The target is a PqqD family protein from Brevibacillus antibioticus, and the sequence used here may be a single domain of it. The site is a mostly helical surface, bordered by strands and loops that include the protein's N-terminus. The binder is an antibody Fv. All structures and binding effects described here are computed, and none has been measured.

Target sequence: MNLKYKIMETVSSVDIDGQRYLMDSKTANYFSLDPISIYVWEMLKESNDFETIVIRVVAEYNAQKEDVIVDIQSFIHDLIENGLLKVVS

Starting design: VH: EVKLVESGPELKKPGETVKISCKASGFTLGSNAINWVKQAPGKGLKWMGWINLGTGVLTYADDFKGRFAFSLETSASTAYLQINNLKNEDTATYFCARRPPHQGYLAYWGQGTTLTVSS VL: DIVMTQAPATLSVTPGDRVSLSCRASQSIFNLLYWYQQKSHESPRLLLKYATQSVSGIPSRFSGSGSGSDFTLTINSVEPEDVGMYYCQNDNLGRYTFGGGTKLEIK

Here is the predicted structure of the unmutated complex.
């Protein structure tokens, strides 16, 4: 499950009224991010793989590994399904 | 209530084209991808890929990067599976399926469309 | 790609038996494994999610265990209506893989 990701060039991050959003200029869709999702998004921008992201989220938020795995898998799947992220190699 | 209703059975000859539909209704916002799953007679389930009804974003499984095409009609909330240049090995039941929002499993399934390809 | 291997291919049992179905992944998939039941001429139905978690409306005789690469579906006391095919499935970030299935039949 260690895949590499590329954020699509049509995606930008914007703050509106203290809330972080991802905006896709191709689809005109907006996606709100909570603080953990912002942290994961920044790690995806740094080309971290799935396992590294899980390890860092567990450590940063003192969270249960099994729950983190489910949440991060779901978030990345959602990004890919909506065309914000794609798998490269 | 989420429902997926597929088009009826098809009988085709090799070399022909088929277009199977999957109409989605009763769903809430979240995941809009329609997955296609092939099941040949007496065989297991094989994932073919998905198409997002809202955005048109799609992915094909490696074995289905060819004669198979996903499309959609947004106004009718309908996904299509088109199979070109039909072969006998395309004889199967084709399911459409979707995941609940933010999940990895397929909770909602169509009833399946049986395709028979014979000379 | 991740390969999912199920065993046995066919399992013939008597009602009331406790049975176990195996699913193995070609690499670690953590707990990202789901189990389905497919009765004859029906669509698949979700039985268990995330390897071990129960699903609303599924009888409690179905339970799951394992993590990493080795997983087991257990039916504690088989009933005649449990006849059918059983599949495991992994979602690798939007790419799905099913196992080959186990056929459960009554003697």
């Amino acid at each position: 499950m260690n895949l590499k990701y590329k954020i699509m060039e049509t995606v930008s991050s914007v703050d509106i009224d203290g809330q972080r959003y991802l905006m896709d200029s191709k689809t005109a869709n907006y996606f709100s991010l909570d603080p953990i999702s912002i942290y994961v998004w920044e790690m995806l921008k740094e080309s971290n793989d799935f396992e590294t992201i899980v390890i860092r989220v567990v450590a940063e938020y003192n969270a249960q590994k099994e729950d983190v795995i489910v949440d991060i898998q779901s978030f990345i799947h959602d990004l890919i399904e909506n065309g914000l992220l794609k798998v490269v190699s | 209530e989420v429902k997926l209703v597929e088009s009826g059975p098809e009988l085709k000859k090799p070399g022909e084209t088929v277009k199977i539909s999957c109409k989605a209704s009763g769903f809430t916002l979240g995941s809009n991808a329609i997955n296609w799953v092939k099941q040949a007679p007496g065989k297991g389930l094989k994932w073919m890929g998905w198409i997002n009804l809202g955005t048109g974003v799609l992915t094909y499984a490696d074995d289905f990067k060819g004669r198979f095409a996903f499309s959609l009609e947004t106004s009718a909330s309908t996904a299509y599976l088109q199979i070109n240049n039909l072969k006998n090995e395309d004889t199967a039941t084709y399911f459409c399926a979707r995941r609940p929002p933010h999940q990895g499993y397929l909770a909602y399934w169509g009833q399946g469309t049986t395709l028979t390809v014979s000379s | 790609d991740i390969v999912m291997t199920q065993a046995p291919a066919t399992l013939s049992v008597t009602p009331g038996d406790r049975v176990s179905l195996s699913c193995r992944a070609s690499q670690s998939i953590f707990n990202l494994l789901y189990w389905y039941q497919q009765k004859s001429h029906e669509s698949p139905r979700l039985l268990l999610k995330y390897a071990t978690q129960s699903v609303s409306g599924i009888p409690s005789r179905f339970s799951g265990s394992g993590s990493g690469s080795d997983f087991t579906l257990t039916i504690n006391s088989v009933e005649p209506e449990d006849v059918g095919m059983y599949y495991c499935q992994n979602d690798n970030l939007g790419r799905y893989t099913f196992g080959g299935g186990t056929k459960l039949e009554i003697k």

Numbering runs sequentially along each chain rather than following an antibody scheme. Binder residues are marked heavy or light, and unmarked residues belong to the target. Each design is built from and compared with the template, meaning the best design so far.

## Design 1: heavy 52

Mutating heavy asparagine 52 to aspartate, in CDR-H2, is predicted to be very harmful. The asparagine hydrogen bonds to the backbone of Glu81, while the variant has no reliable pose. Aspartate is similar in shape, but it cannot donate a hydrogen bond and brings negative charge next to a glutamate. Either difference could account for the loss.

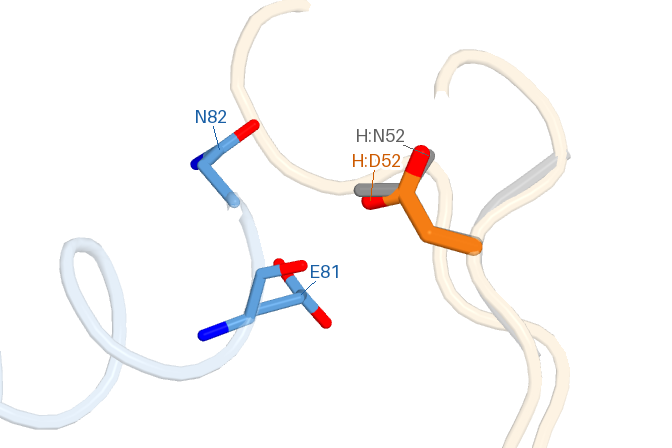
Heavy asparagine 52 to aspartate, overlaid on the template's pose near Glu81 and Asn82, with the old side chain gray, the new one orange and target residues blue. These views use one predicted model apiece and draw its polar contacts as dashes; the text goes by what most predictions agree on, which may be fewer bonds.

## Design 2: heavy 54

With heavy glycine 54 changed to aspartate, also in CDR-H2, predicted affinity is higher. Neither residue makes lasting contact with the target, so the contacts do not explain the gain. This design becomes the template.

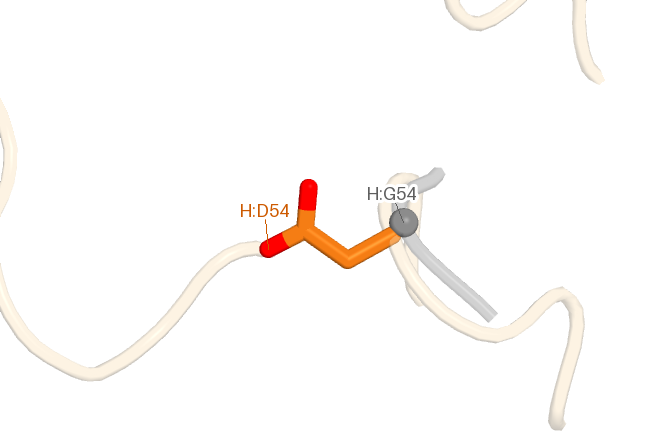
Heavy glycine 54 to aspartate, with no target residue near enough to be drawn.

## Design 3: light 32

Light leucine 32 to isoleucine, in CDR-L1, is predicted to be harmless but no improvement. Leucine lies against Met1, Ile69, Val70 and Gln73. Isoleucine keeps all but Met1, and the backbone of light Leu93 gains a hydrogen bond to Gln73. An aliphatic side chain of the same size seems to serve about equally well. The template keeps leucine.

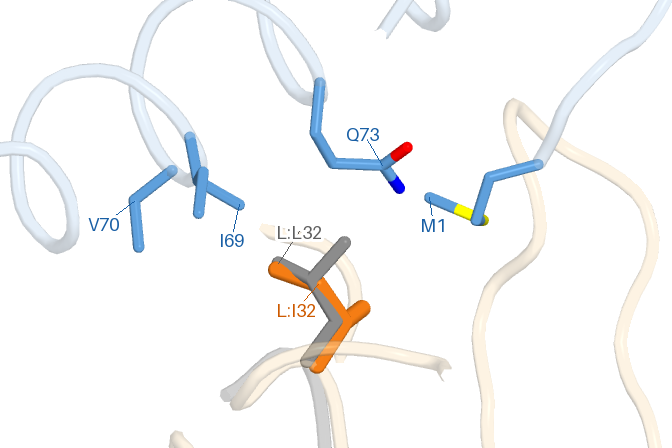
Light leucine 32 to isoleucine, with Met1, Ile69, Val70 and Gln73.

## Design 4: heavy 57

Changing heavy valine 57 to glutamate, in CDR-H2, is predicted to destabilize the complex severely. Valine rests against Gly83, and with glutamate the binder cannot be placed with confidence. A small nonpolar contact probably gives way to a charge that is costly to bury and close to that of Glu81.

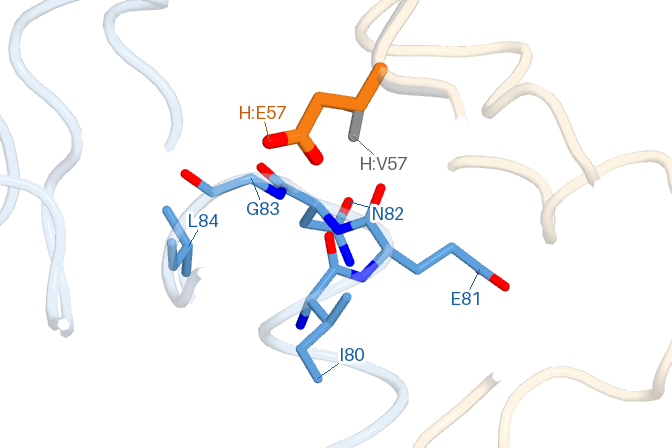
Heavy valine 57 to glutamate, overlaid on the template's pose beside the stretch from Ile80 to Leu84.

## Design 5: heavy 99

Predicted affinity decreases sharply when heavy arginine 99, in CDR-H3, becomes glutamate. The arginine lies against His77 and forms salt bridges with Asp78 and Glu81. No dependable pose emerges for the variant, most likely because reversing the charge turns attraction to this acidic patch into repulsion.

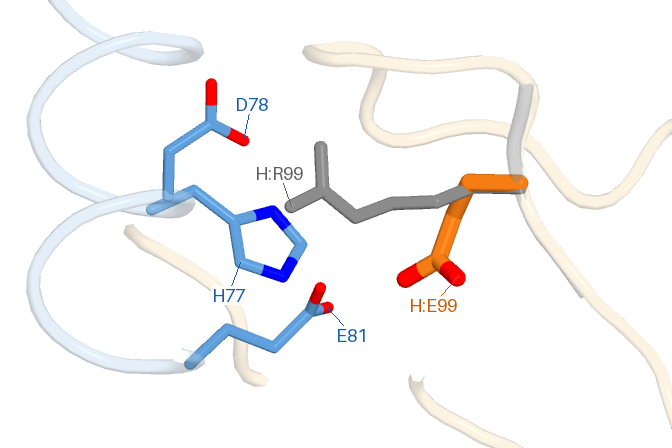
Heavy arginine 99 to glutamate, overlaid on the template's pose with His77, Asp78 and Glu81.

## Design 6: heavy 50

Heavy tryptophan 50 to serine, in CDR-H2, gives a far lower predicted affinity. The indole ring covers Ile80 and Glu81, and without it the model finds no convincing arrangement. Serine is presumably too small and polar to replace that broad packing surface.

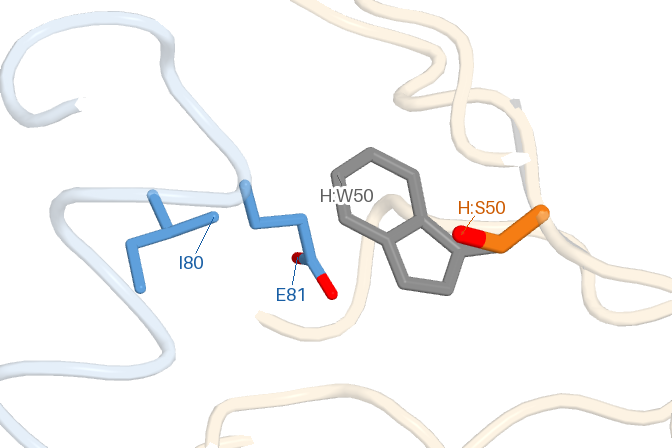
Heavy tryptophan 50 to serine, overlaid on the template's pose with Ile80 and Glu81.

## Design 7: heavy 99 and light 31

This design pairs heavy arginine 99 to lysine with light asparagine 31 to lysine, in CDR-L1, and is predicted to be strongly harmful. Heavy Lys99 still touches His77 but loses the salt bridges to Asp78 and Glu81. Light Asn31 only grazes Glu66, Ile69 and Val70, and its replacement grazes just Glu66. A new backbone hydrogen bond from heavy Ala33 to Glu81 does not compensate. The lost bridges suggest that arginine's reach and broad guanidinium group matter beyond its charge, although the mutations' effects cannot be separated.

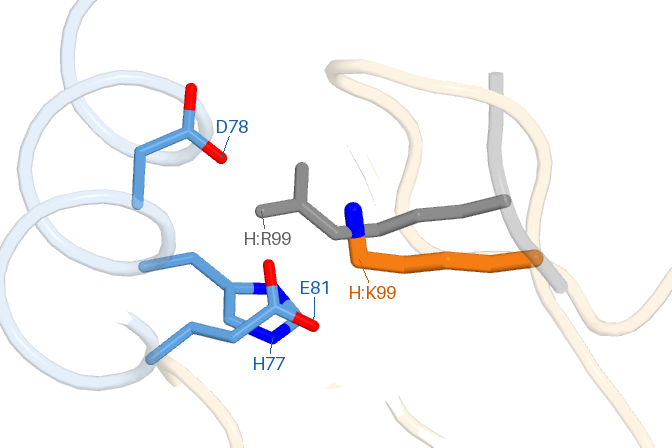
Heavy arginine 99 to lysine, with His77, Asp78 and Glu81.

## Design 8: heavy 52

Replacing heavy asparagine 52 with arginine is predicted to destabilize the complex greatly. The hydrogen bond to the Glu81 backbone again gives way to an uncertain pose. Since both charges fare poorly here, the position probably needs a compact, neutral hydrogen bond donor, and arginine may simply be too long.

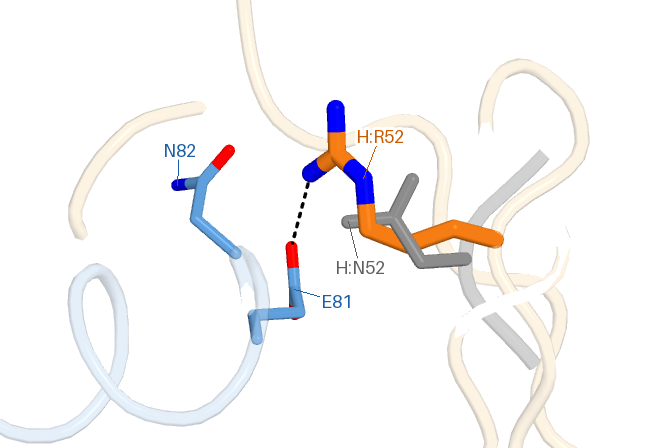
Heavy asparagine 52 to arginine, with Glu81 and Asn82.

## Design 9: light 93

When light leucine 93, in CDR-L3, becomes isoleucine, predicted affinity increases. Leucine sits among Tyr5, Phe50, Gln73 and Ile76, and isoleucine trades Tyr5 for Met1. The earlier branch in its side chain may fit this largely hydrophobic pocket better.

The heavy chain shifts too, which may contribute. Heavy Asn52 moves its hydrogen bond from the backbone of Glu81 to the side chain, and heavy Thr55 takes up the backbone. Heavy Val57 moves from Gly83 to Glu81, while heavy Ala33 loses its packing there. This design is the new template.

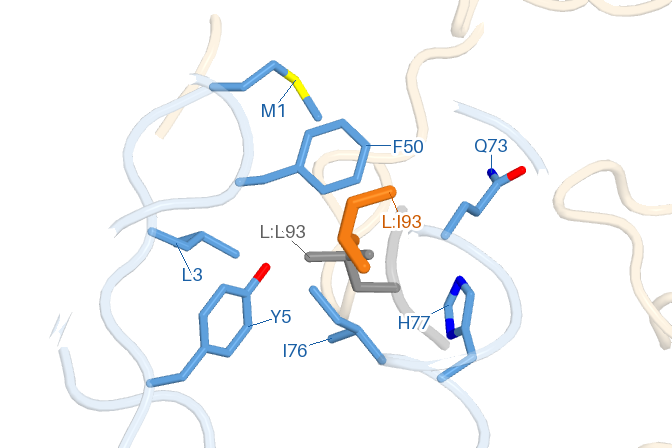
Light leucine 93 to isoleucine, with Met1, Leu3, Tyr5, Phe50, Gln73, Ile76 and His77.

## Design 10: light 93

Light isoleucine 93 to lysine is predicted to be very harmful. Isoleucine nestles against Met1, Phe50, Gln73 and Ile76, whereas the lysine variant yields no trustworthy pose. The likely cost is burying a charge in a mostly nonpolar pocket.

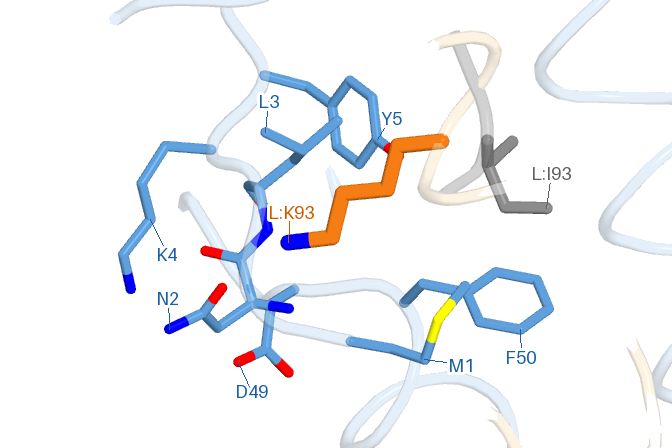
Light isoleucine 93 to lysine, overlaid on the template's pose with Met1 through Tyr5, Asp49 and Phe50.

## Design 11: light 94

Predicted affinity is much lower with light glycine 94 mutated to asparagine, in CDR-L3. Glycine only brushes His77. Asparagine hydrogen bonds to that residue's backbone and side chain and presses against it and Ile80, and heavy Arg99 gains a salt bridge to Asp78. However, light Ser28 loses its backbone hydrogen bond with Met1, and heavy Asn52 returns to the Glu81 backbone. The contacts do not readily explain so large a drop, but the loop may need glycine's small size or flexibility.

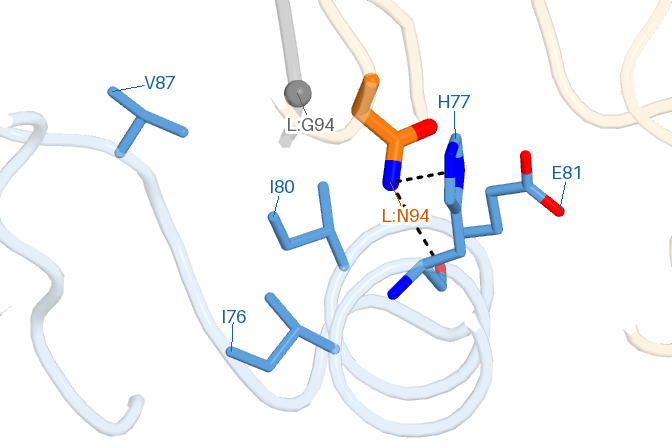
Light glycine 94 to asparagine, with Ile76, His77, Ile80, Glu81 and Val87.

## Design 12: light 92

Light asparagine 92 to tyrosine, in CDR-L3, is predicted to destabilize the complex. Asparagine touches Met1 and Leu3, but tyrosine keeps only Leu3. Light Ser28 also loses its backbone bond with Met1, and heavy Thr55 its bond to Glu81. The ring may be too bulky to let the target's N-terminus settle against the light chain.

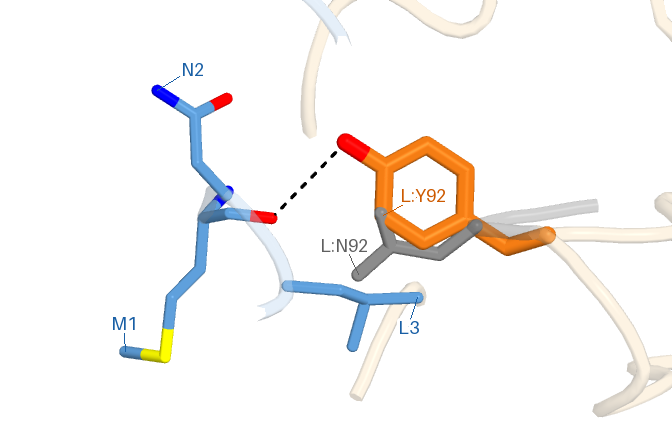
Light asparagine 92 to tyrosine, with Met1, Asn2 and Leu3.

## Design 13: light 32

Mutating light leucine 32 to tryptophan makes predicted affinity decrease steeply. In this template leucine contacts Met1, Phe50 and Ile69. Tryptophan keeps these and adds packing and a hydrogen bond with Gln73. Elsewhere, light Gln27 loses its bond to the Met1 backbone and heavy Thr55 its bond to the Glu81 backbone. Given that isoleucine is tolerated, the large ring probably crowds the interface despite its added contacts.

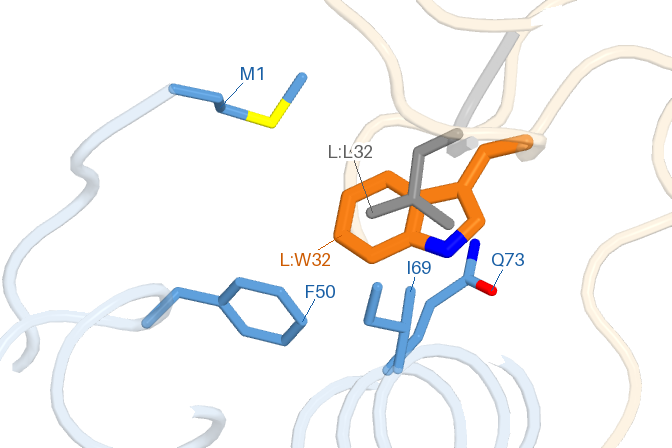
Light leucine 32 to tryptophan, with Met1, Phe50, Ile69 and Gln73.

## Design 14: heavy 31 and light 32

Together, heavy serine 31 to glycine, in CDR-H1, and light leucine 32 to asparagine are predicted to be highly harmful. The serine hydrogen bonds to Glu81, and the leucine lies against Met1, Phe50 and Ile69. The variant has no well-defined pose. Removing the hydroxyl or putting an amide on a hydrophobic patch could each be costly, and this design cannot tell them apart.

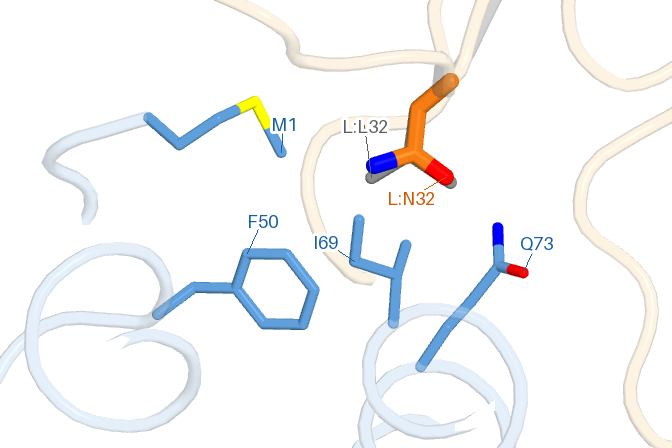
Light leucine 32 to asparagine, overlaid on the template's pose with Met1, Phe50, Ile69 and Gln73.

## Design 15: heavy 57 and light 50

Combining heavy valine 57 to threonine with light tyrosine 50 to tryptophan, in CDR-L2, leaves predicted affinity far lower. Threonine contacts Gly83, where valine contacts Glu81. Tryptophan keeps tyrosine's packing with Val70 but not its hydrogen bond to Gln73. The backbone bonds from heavy Thr55 to Glu81 and light Ser28 to Met1 also disappear, although heavy Arg99 gains a hydrogen bond to His77. Added polarity at heavy 57, the missing hydroxyl at light 50, or both may be responsible.

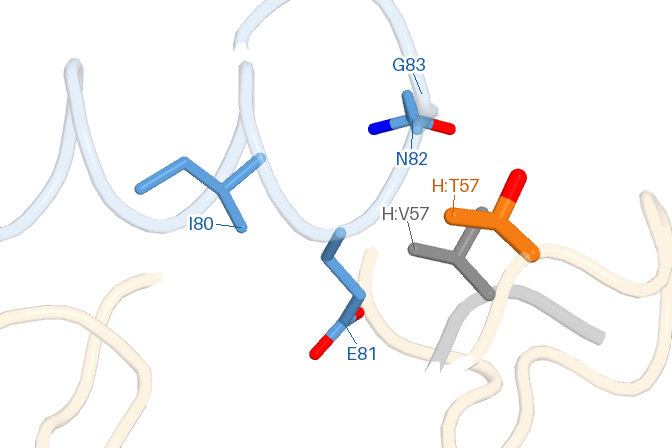
Heavy valine 57 to threonine, with Ile80, Glu81, Asn82 and Gly83.

## Design 16: light 93

Light isoleucine 93 to tyrosine is predicted to destabilize the complex substantially. Tyrosine retains the contacts with Met1, Phe50, Gln73 and Ile76, reaches Leu3 and hydrogen bonds to the Met1 backbone. Meanwhile, heavy Thr55 and heavy Val57 lose their hold on Glu81, and heavy Asn52 reverts to its backbone. Taken with leucine, isoleucine and lysine, this suggests a pocket suited to a medium aliphatic side chain, where a ring displaces the binder.

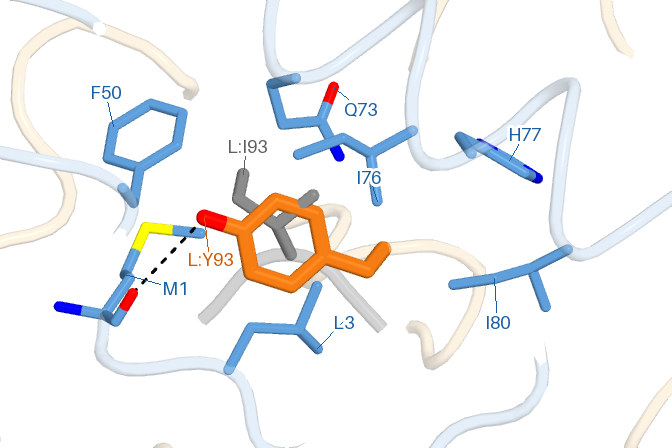
Light isoleucine 93 to tyrosine, with Met1, Leu3, Phe50, Gln73, Ile76, His77 and Ile80.

## Design 17: heavy 33 and heavy 55

With heavy alanine 33 to glycine, in CDR-H1, and heavy threonine 55 to asparagine, in CDR-H2, predicted affinity decreases greatly. Both residues at heavy 33 only skim Glu81, and both at heavy 55 hydrogen bond to its backbone. Nearby, heavy Asn52 switches to the Glu81 backbone and heavy Val57 slides to Gly83. These modest shifts leave the size of the loss unexplained, and neither mutation can be singled out.

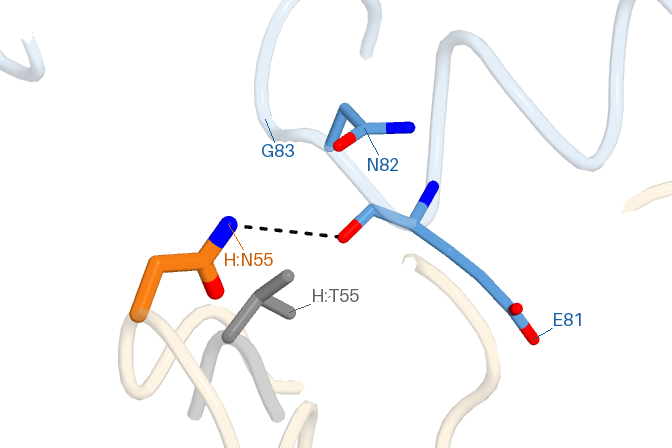
Heavy threonine 55 to asparagine, with Glu81, Asn82 and Gly83.

## Design 18: heavy 101 and light 30

Heavy proline 101 to aspartate, in CDR-H3, together with light phenylalanine 30 to leucine, in CDR-L1, is predicted to be helpful. Heavy 101 has no persistent target contact before or after. Leucine keeps phenylalanine's contacts with Phe50, Glu51 and Ile69 and gives up Met1, Val54 and Lys65. Packing is gained between heavy Ala33 and Glu81, heavy Val57 and Gly83, and heavy His102 and Ser74. A smaller side chain or a freer CDR-H3 may let the binder seat better, but the credit belongs to the pair. Both mutations are kept.

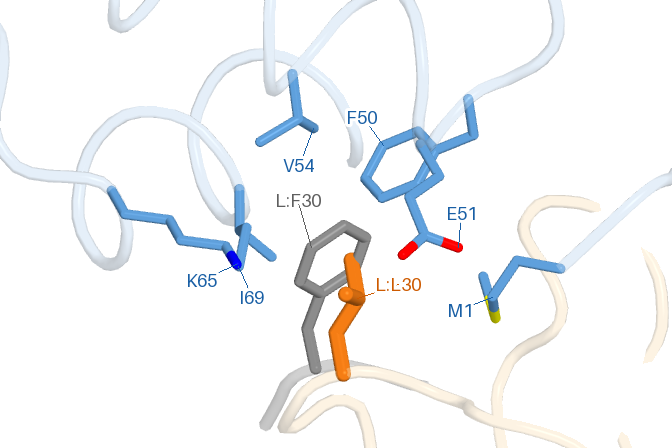
Light phenylalanine 30 to leucine, with Met1, Phe50, Glu51, Val54, Lys65 and Ile69.

## The best design and what the target favors

Design 18 is the best overall, with a confidently modelled interface and a predicted affinity far higher than that of the starting design. It carries heavy glycine 54 to aspartate, heavy proline 101 to aspartate, light phenylalanine 30 to leucine and light leucine 93 to isoleucine.

Final design: VH: EVKLVESGPELKKPGETVKISCKASGFTLGSNAINWVKQAPGKGLKWMGWINLDTGVLTYADDFKGRFAFSLETSASTAYLQINNLKNEDTATYFCARRPDHQGYLAYWGQGTTLTVSS VL: DIVMTQAPATLSVTPGDRVSLSCRASQSILNLLYWYQQKSHESPRLLLKYATQSVSGIPSRFSGSGSGSDFTLTINSVEPEDVGMYYCQNDNIGRYTFGGGTKLEIK

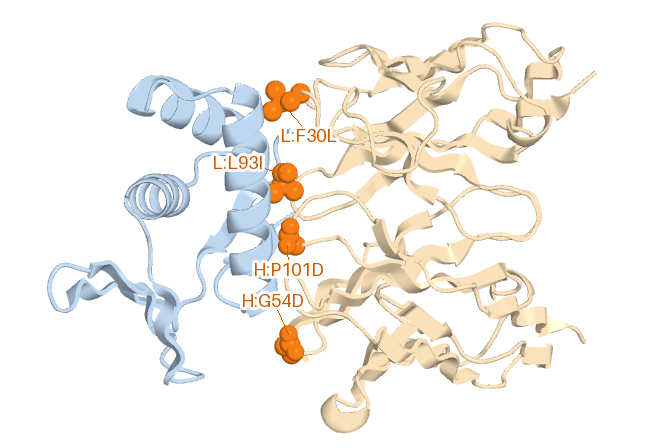
The final complex, with the target pale blue, the binder pale orange and side chains that differ from the start as orange spheres.

On the heavy side, the predictions favor surrounding Glu81. Arginine at heavy 99 forms a salt bridge with it and hydrogen bonds to His77, while tryptophan at heavy 50 covers it and Ile80. Small neutral donors at heavy 31, 52 and 55 supply hydrogen bonds, and valine at heavy 57 adds nonpolar packing. Acids fare poorly at heavy 52, 57 and 99, as does arginine at heavy 52. The aspartates that are kept have no steady target contact.

On the light side, the predictions favor medium aliphatic side chains against the patch formed by Met1, Phe50, Ile69 and Ile76: isoleucine at light 93, leucine or isoleucine at light 32 and, on the evidence of a paired change, leucine at light 30. Light Tyr34, Tyr50 and Asp91 hydrogen bond to Gln73, and light Gln27 and Ser28 hold the Met1 backbone. Light 94 is best left as glycine. The changes to avoid are lysine at light 93 and large rings at light 32, 92 and 93, which lower predicted affinity even where they add contacts.